# Nanobody variants against a DUF6292 domain-containing protein

The target is a DUF6292 domain-containing protein from Pseudonocardiaceae.

Target sequence: MDDSALISLGLARYVQAVAEEVGVPPEGTEFEVSDTATAYLGLEGPGRDLMLLWNEQRGWWIAVETDPTEQPVVVAHLGLPLVPPPDEVARFVDEVLAGKRGGPEPEVGAQDRHRLAGRLSDYLR

Starting nanobody, numbered sequentially along the chain: QVQLQESGGGLVQAGGSLRLSCTTSGFTSNGYFISWFRQAPGEEREFVGEISRRGYVTRYADSVKGRFTISRDNAKNTFYLQMNSLKTEDTAVYYCARKVFVDDGGYLDGPFDPWGQGTQVTVSS

Predicted structure:
Amino acid sequence: MDDSALISLGLARYVQAVAEEVGVPPEGTEFEVSDTATAYLGLEGPGRDLMLLWNEQRGWWIAVETDPTEQPVVVAHLGLPLVPPPDEVARFVDEVLAGKRGGPEPEVGAQDRHRLAGRLSDYLR
Amino acid sequence: QVQLQESGGGLVQAGGSLRLSCTTSGFTSNGYFISWFRQAPGEEREFVGEISRRGYVTRYADSVKGRFTISRDNAKNTFYLQMNSLKTEDTAVYYCARKVFVDDGGYLDGPFDPWGQGTQVTVSS
Repeated sequence: MDDSALISLGLARYVQAVAEEVGVPPEGTEFEVSDTATAYLGLEGPGRDLMLLWNEQRGWWIAVETDPTEQPVVVAHLGLPLVPPPDEVARFVDEVLAGKRGGPEPEVGAQDRHRLAGRLSDYLR
Repeated sequence: QVQLQESGGGLVQAGGSLRLSCTTSGFTSNGYFISWFRQAPGEEREFVGEISRRGYVTRYADSVKGRFTISRDNAKNTFYLQMNSLKTEDTAVYYCARKVFVDDGGYLDGPFDPWGQGTQVTVSS
């Protein structure tokens, strides 16, 4: 199986594991593997919802869901590693809900797709 | 309909213990905290402590640290306030409430919706 296929299948399983730990139902999740691998989980709340977002360059972060014509308001970044255990992601969500803010946006570097495929393949059988 | 119901209040001697329960129903998301408050006659409602729905974050008022512990059950529908080493100044009506997020502008103070009806705790000397 090539790296693109491993990333697609692995990301699907990883996002499912994160969604289960965070408590987001499948219809509140999305992922895509194209030029960039990305994922989205909707965090429900009164008023505007929060978004739990991931991509292969920046890892996880949380933003306020905005209208399509608005720039998203970033609340906090988890940081490295790019593929942390799902319970670390859920802790990050709870910390943000408790007032955690900011965090340095990870420095954008070339991500080796082969290394990413290796990390995500841990979520395959 | 989202609802909260407190129980477990009563009369107890100073130095004693009580456990309060907050039973939730109708909740469809995990992006919230359960917060405990208390109100003595003639006083403003006072924060006691809180726990994230996922359980990763807890916080306590200084006046109860080391004496009170907040927890949740395995079914995740009931939250507990364990009160030990009770003092007469702990006498109050105790409320649980859901703290939820709206957006960054209202985030720190959180709206509370819903509130329970309250349960009386009376600590006699």

Every structure, and every verdict on whether a change strengthens, weakens or maintains binding, comes from computation rather than measurement.

## 1. S52K and R54N

Replacing two binder CDR2 residues, S52K and R54N, is expected to reduce affinity. In the starting design, S52 hydrogen-bonds to target D94, while R54 forms a salt bridge with D94 and a hydrogen bond to the target's V22 backbone. The variant has no reliable pose, but neutral asparagine cannot keep the salt bridge, and lysine may crowd the serine's site.

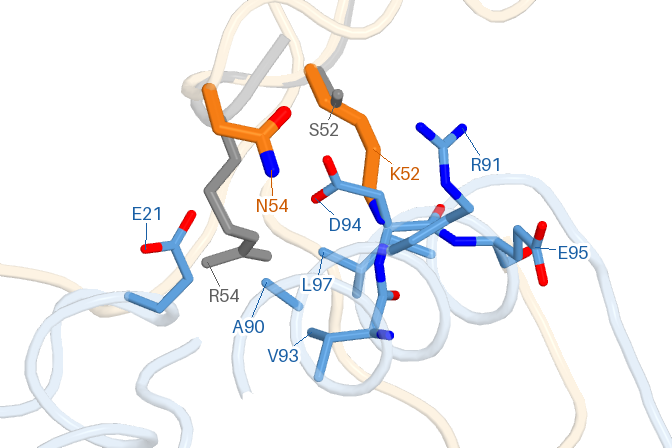
S52K and R54N overlaid on the earlier pose, with old side chains gray, new ones orange and target residues, including V93 and D94, blue. The close-ups each come from a single predicted structure, whose polar contacts are dashed; the text goes by what most predictions agree on, which may be fewer bonds.

## 2. N30R and Y56R

With N30R and Y56R, the design underperforms the start in silico. Binder N30 originally hydrogen-bonds to the target's G23 backbone. Y56 hydrogen-bonds to target E21 and lies against D87, A90, R91 and D94. Neither arginine can be placed with confidence, though one plausible cost is trading a well-packed ring for a positive charge near R91.

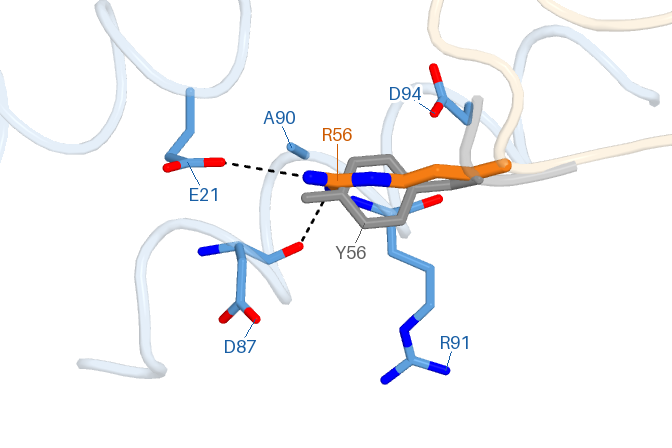
Y56R beside target E21, D87, A90, R91 and D94.

## 3. Y32K, R54N, V100K and D104V

The combination of Y32K, R54N, V100K and D104V is expected to hurt. It removes the salt bridge to target D94 and puts a charge where binder V100 rests on target P46. Y32 and D104 only graze the target, so their loss seems a less likely cause, although the new geometry is uncertain.

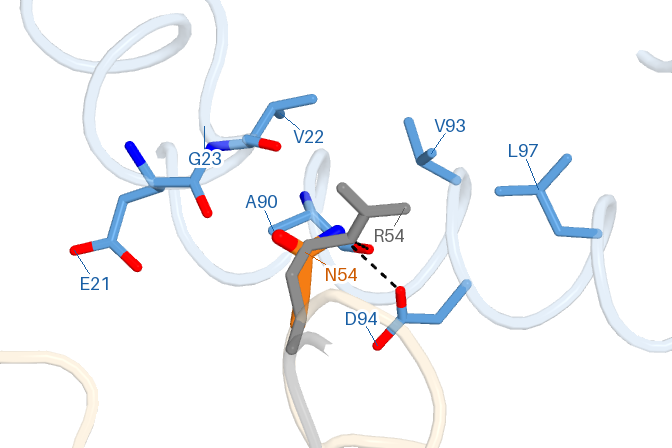
R54N near target V22, V93 and D94.

## 4. F101Y and P111W

Lower affinity is expected from the CDR3 replacements F101Y and P111W. Binder F101 sits against target L97, whereas P111 has no lasting contact. A hydroxyl may be unwelcome beside leucine, or losing proline may reshape the loop. No dependable pose emerges to distinguish these possibilities.

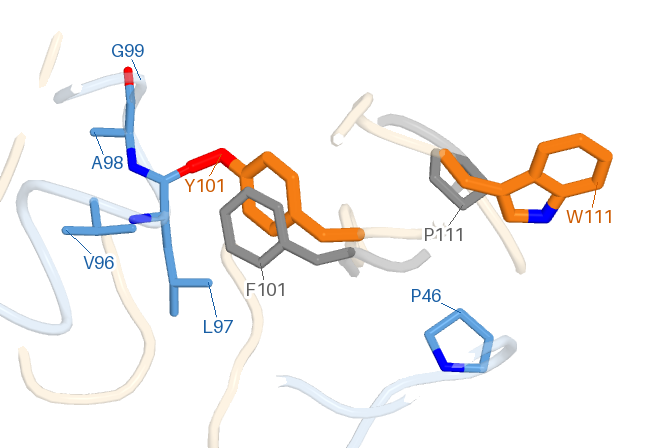
F101Y and P111W with target P46, L97 and A98.

## 5. S52V, V57I, F101Y and V102T

This design carries S52V, V57I, F101Y and V102T, and it underperforms in silico. Valine lacks the hydroxyl that S52 offers target D94. The other replacements alter side chains that pack against the target: V57 on D94 and E95, F101 on L97, and V102 on P46. Their new contacts are unresolved, and none can be blamed alone.

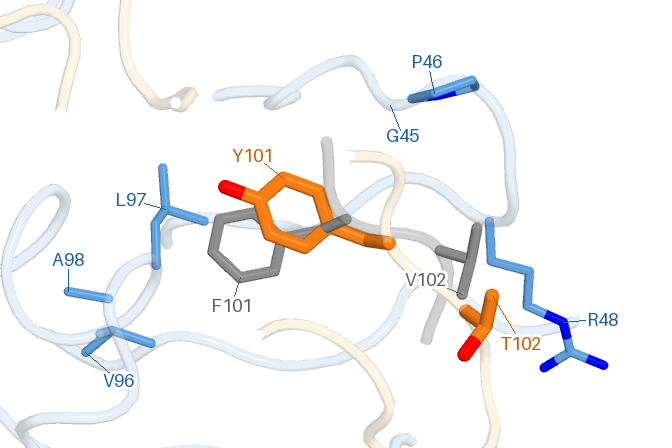
F101Y and V102T near target P46, R48 and L97.

## 6. R54N, F101Y, V102P and P111T

Together, R54N, F101Y, V102P and P111T are expected to reduce affinity, leaving the start as the current lead. The charge pairing with target D94 is again removed. Proline lacks an amide hydrogen and restricts the chain, so it could disturb V102's backbone hydrogen bond with target R48. The predicted complex is too uncertain to confirm this.

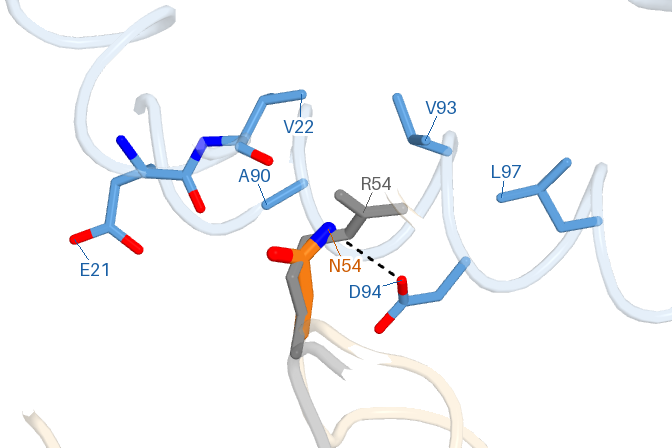
R54N with target V22, A90 and D94.

## 7. G31M and V102M

G31M and V102M are expected to enhance affinity greatly, and both carry forward into the current lead. Where binder G31 only brushes target L97, methionine packs against both L43 and L97. M102, by contrast, gives up valine's packing on target P46 and its backbone bond with R48, and merely skims L97. Covering the two leucines from CDR1 is therefore the likelier source of the gain, though neither replacement is tested alone.

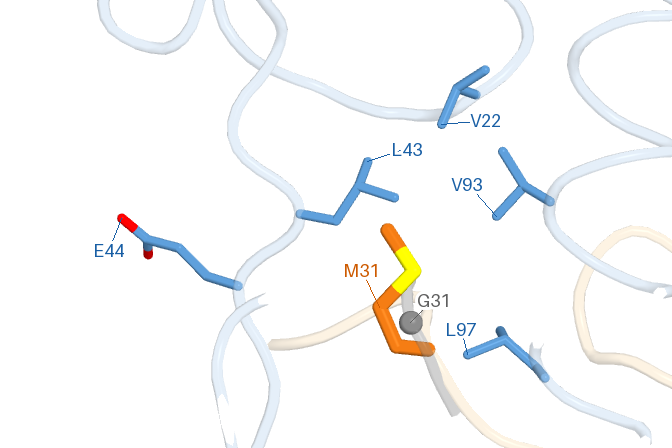
G31M beside target L43, E44 and L97.

## 8. M31W and V57N

Against the new lead, M31W with V57N underperforms badly in silico. Tryptophan may be too bulky for methionine's place against target L43 and L97, while asparagine may pack less well than valine against target D94 and E95. Both ideas are inferences, since the variant does not settle into a clear pose.

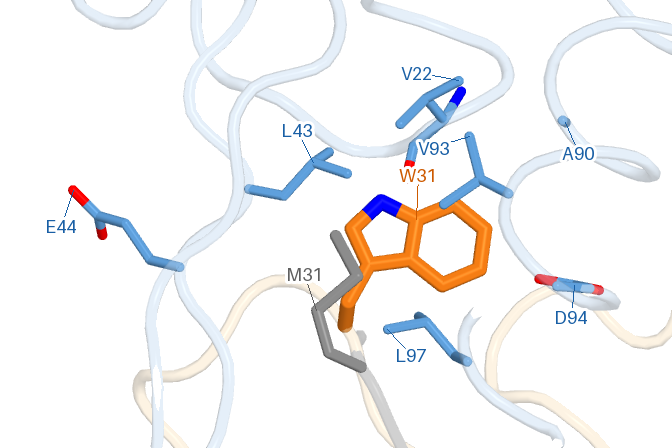
M31W among target V22, L43, V93 and L97.

## 9. Y56M and G105N

A large drop in affinity is expected from Y56M and G105N. Methionine cannot reproduce tyrosine's hydrogen bond to target E21 and offers no flat ring to the helix around A90 and R91. Binder G105 makes only glancing contact, but its flexibility could matter to CDR3. Where the new side chains sit is unclear.

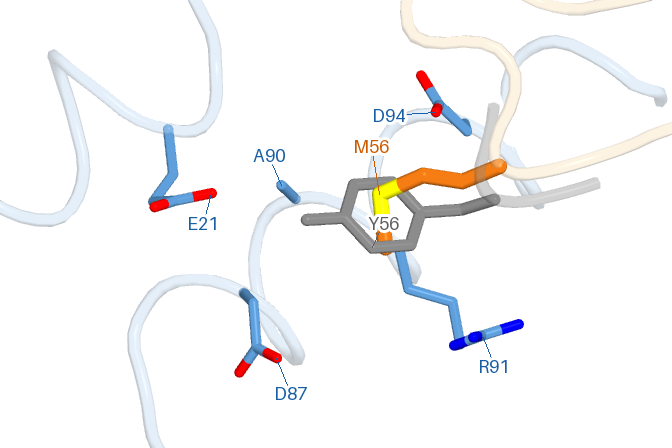
Y56M with target E21, A90, R91 and D94.

## 10. Y32L and Y107Q

The pair Y32L and Y107Q is expected to hurt considerably. In the current lead both tyrosines lightly touch target L97, and Y107 also grazes R101. These slight contacts do not explain so large a loss, and the variant gives no trustworthy structure to compare.

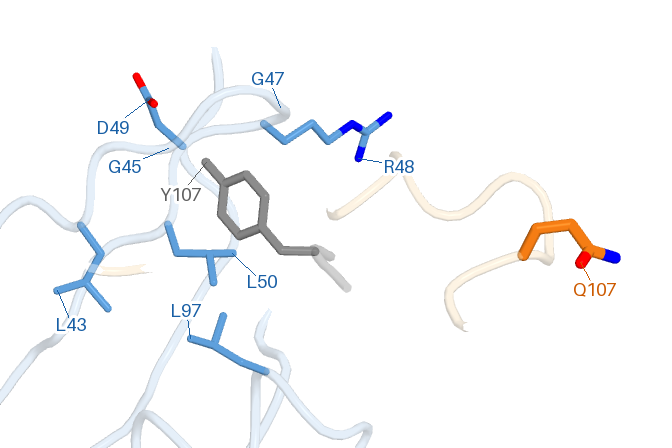
Y107Q overlaid on the earlier pose, near target R48, L50 and L97.

## 11. Y56N and V100Y

Introducing Y56N and V100Y is expected to reduce affinity sharply. Asparagine is probably too short to reach target E21 while covering the helix from D87 to D94, as Y56 does. Tyrosine also enlarges the binder residue resting on target P46, but without a firm pose its share of the loss is unknown.

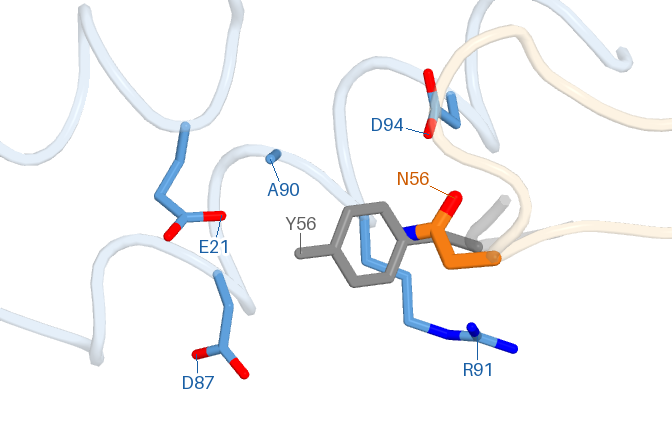
Y56N near target E21, D87, R91 and D94.

## 12. G55K and V57R

The design with G55K and V57R falls far below the current lead in silico. Binder G55 lies at the edge of target D94, and V57 packs against D94 and E95. Positive charges might seem suited to these acids, yet no convincing complex is predicted. The long side chains may crowd CDR2, or its turn may need glycine.

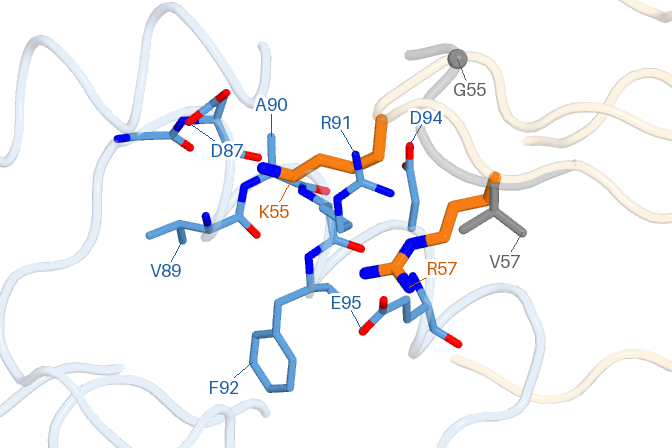
G55K and V57R overlaid on the earlier pose, with target R91, D94 and E95.

## 13. M31Y and V57M

M31Y combined with V57M is expected to hurt substantially. As in design 8, a large aromatic takes methionine's place against target L43 and L97 while the compact V57 is lost. The bound arrangement is again uncertain. Poor fit at either binder position could account for both results.

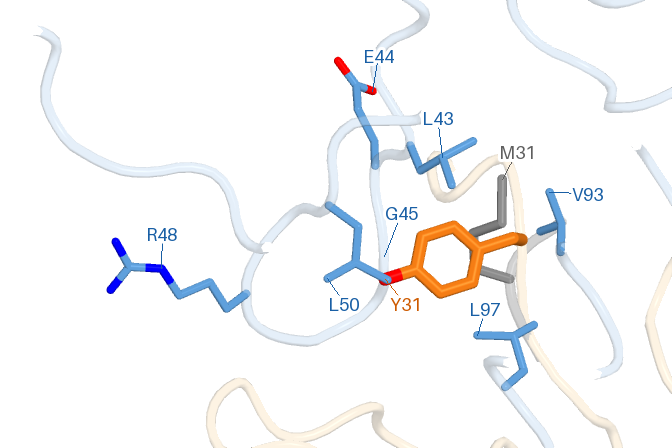
M31Y beside target L43, L50 and L97.

## 14. M31E, Y32N, F33V and Y107V

Affinity is expected to fall steeply with M31E, Y32N, F33V and Y107V. Glutamate brings a charge to where M31 meets target L43 and L97, and valine shrinks the side chain covering L97 and A98. The two tyrosines have only marginal contacts. Lost hydrophobic packing is a reasonable reading, though the variant cannot be positioned reliably.

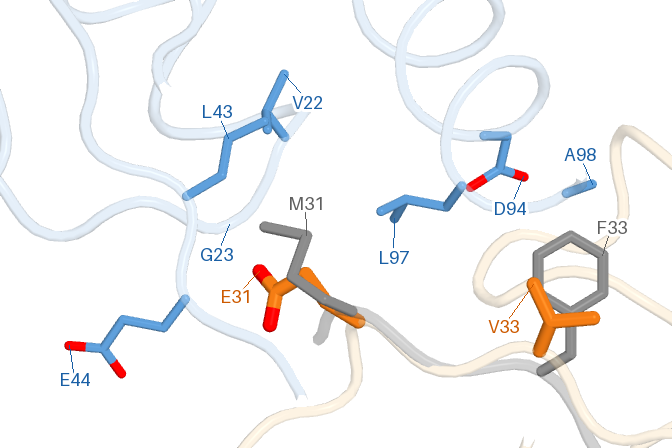
M31E and F33V with target L43, L97 and A98.

## 15. M31I, V100F, F101W and Y107N

With M31I, V100F, F101W and Y107N, the design outperforms the current lead in silico, and all four replacements are kept. I31 retains target L43 and L97, adds E44, G45 and L50, and forms a backbone hydrogen bond with E44. F100 extends valine's contact with target P46 to G47. F101 only skims P46 in the previous lead, whereas W101 packs against target R48, L50 and L97 and hydrogen-bonds to the R48 backbone. N107 makes no steady contact.

Elsewhere, binder N30 gains packing on L43 and a backbone bond with E44, S29 trades its bond to E44 for packing on G45, and Y56 loses D87. Fuller coverage of the target's leucines and adjoining loop probably explains the gain, which cannot be assigned to one replacement.

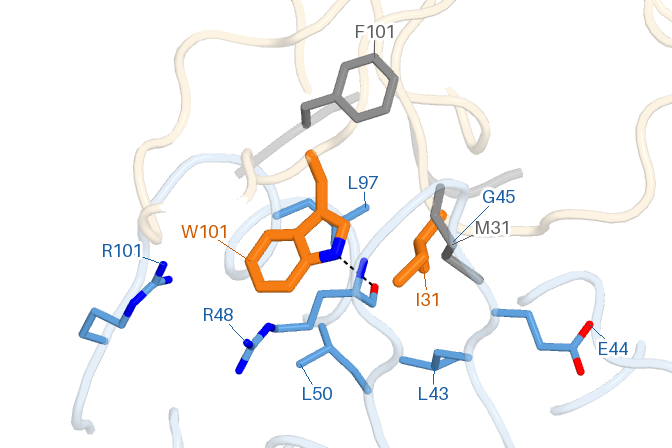
M31I and F101W with target L43, E44, R48, L50 and L97.

## 16. G55H, Y56R, M102Q and L108F

The set G55H, Y56R, M102Q and L108F is expected to reduce affinity severely. In the current lead, the backbones of G55 and Y56 both hydrogen-bond to target D94, and Y56 also bonds to E21. M102 and L108 scarcely reach the target. Disruption of CDR2 is thus the more plausible cause, although the new contacts are undetermined.

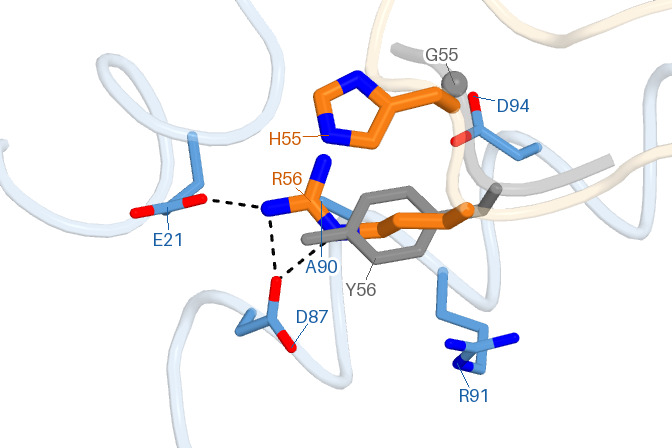
G55H and Y56R near target E21, R91 and D94.

## 17. S29T, G55Y, R98Y and L108F

A design bearing S29T, G55Y, R98Y and L108F underperforms by a wide margin in silico. Binder S29 and R98 rest on target G45 and P46 respectively, G55 bonds to D94, and L108 is peripheral. Added bulk could disturb contacts with both the target's loop and its helix, but the modelled pose is too doubtful to say which.

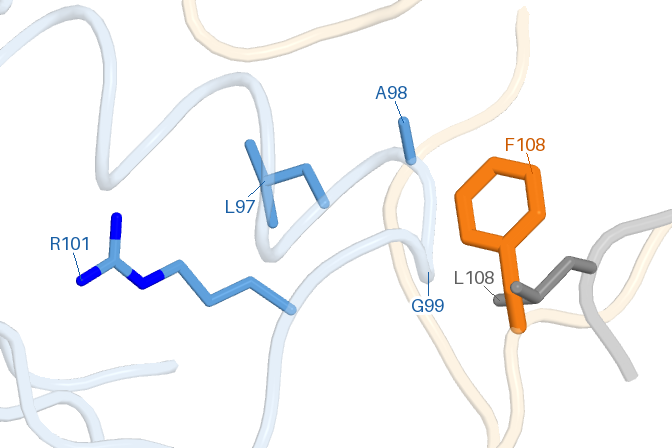
L108F beside target L97, A98, G99 and R101.

## What this target wants from a binder

Design 15 is the best overall and far outperforms the start in silico, with a confidently predicted interface. It carries G31I, V100F, F101W, V102M and Y107N.

Final sequence: QVQLQESGGGLVQAGGSLRLSCTTSGFTSNIYFISWFRQAPGEEREFVGEISRRGYVTRYADSVKGRFTISRDNAKNTFYLQMNSLKTEDTAVYYCARKFWMDDGGNLDGPFDPWGQGTQVTVSS

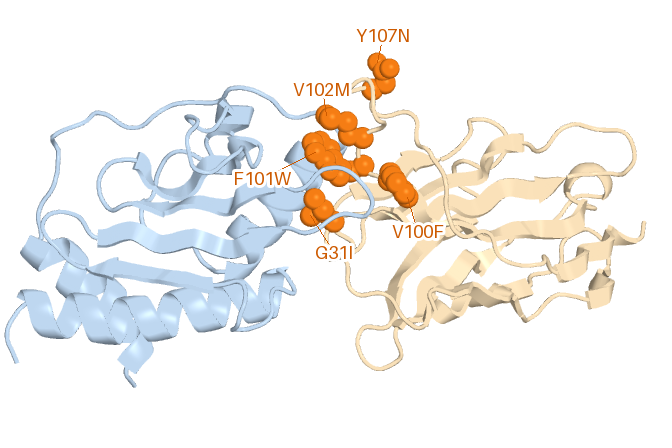
The whole final complex, with the target pale blue, the binder pale orange and side chains that differ from the start as orange spheres.

The predictions favor hydrophobic cover for target L43, L50 and L97: an aliphatic side chain at binder position 31, isoleucine or methionine, supported in the best design by F33 and W101. Along the target's E44 to R48 loop, they favor backbone hydrogen-bond partners at binder positions 30, 31 and 101, with Y32, R98 and F100 against P46.

Around target D94, they favor keeping CDR2 intact: a small hydroxyl at 52, arginine at 54 for the salt bridge, glycine at 55, tyrosine at 56 to reach E21, and compact valine at 57. Every design that alters these residues underperforms, including those that add positive charge.

The predictions also argue against large aromatics or an acid at 31. Because every design changes several residues, these preferences are inferred from combinations, and M102 and N107 may simply be passengers.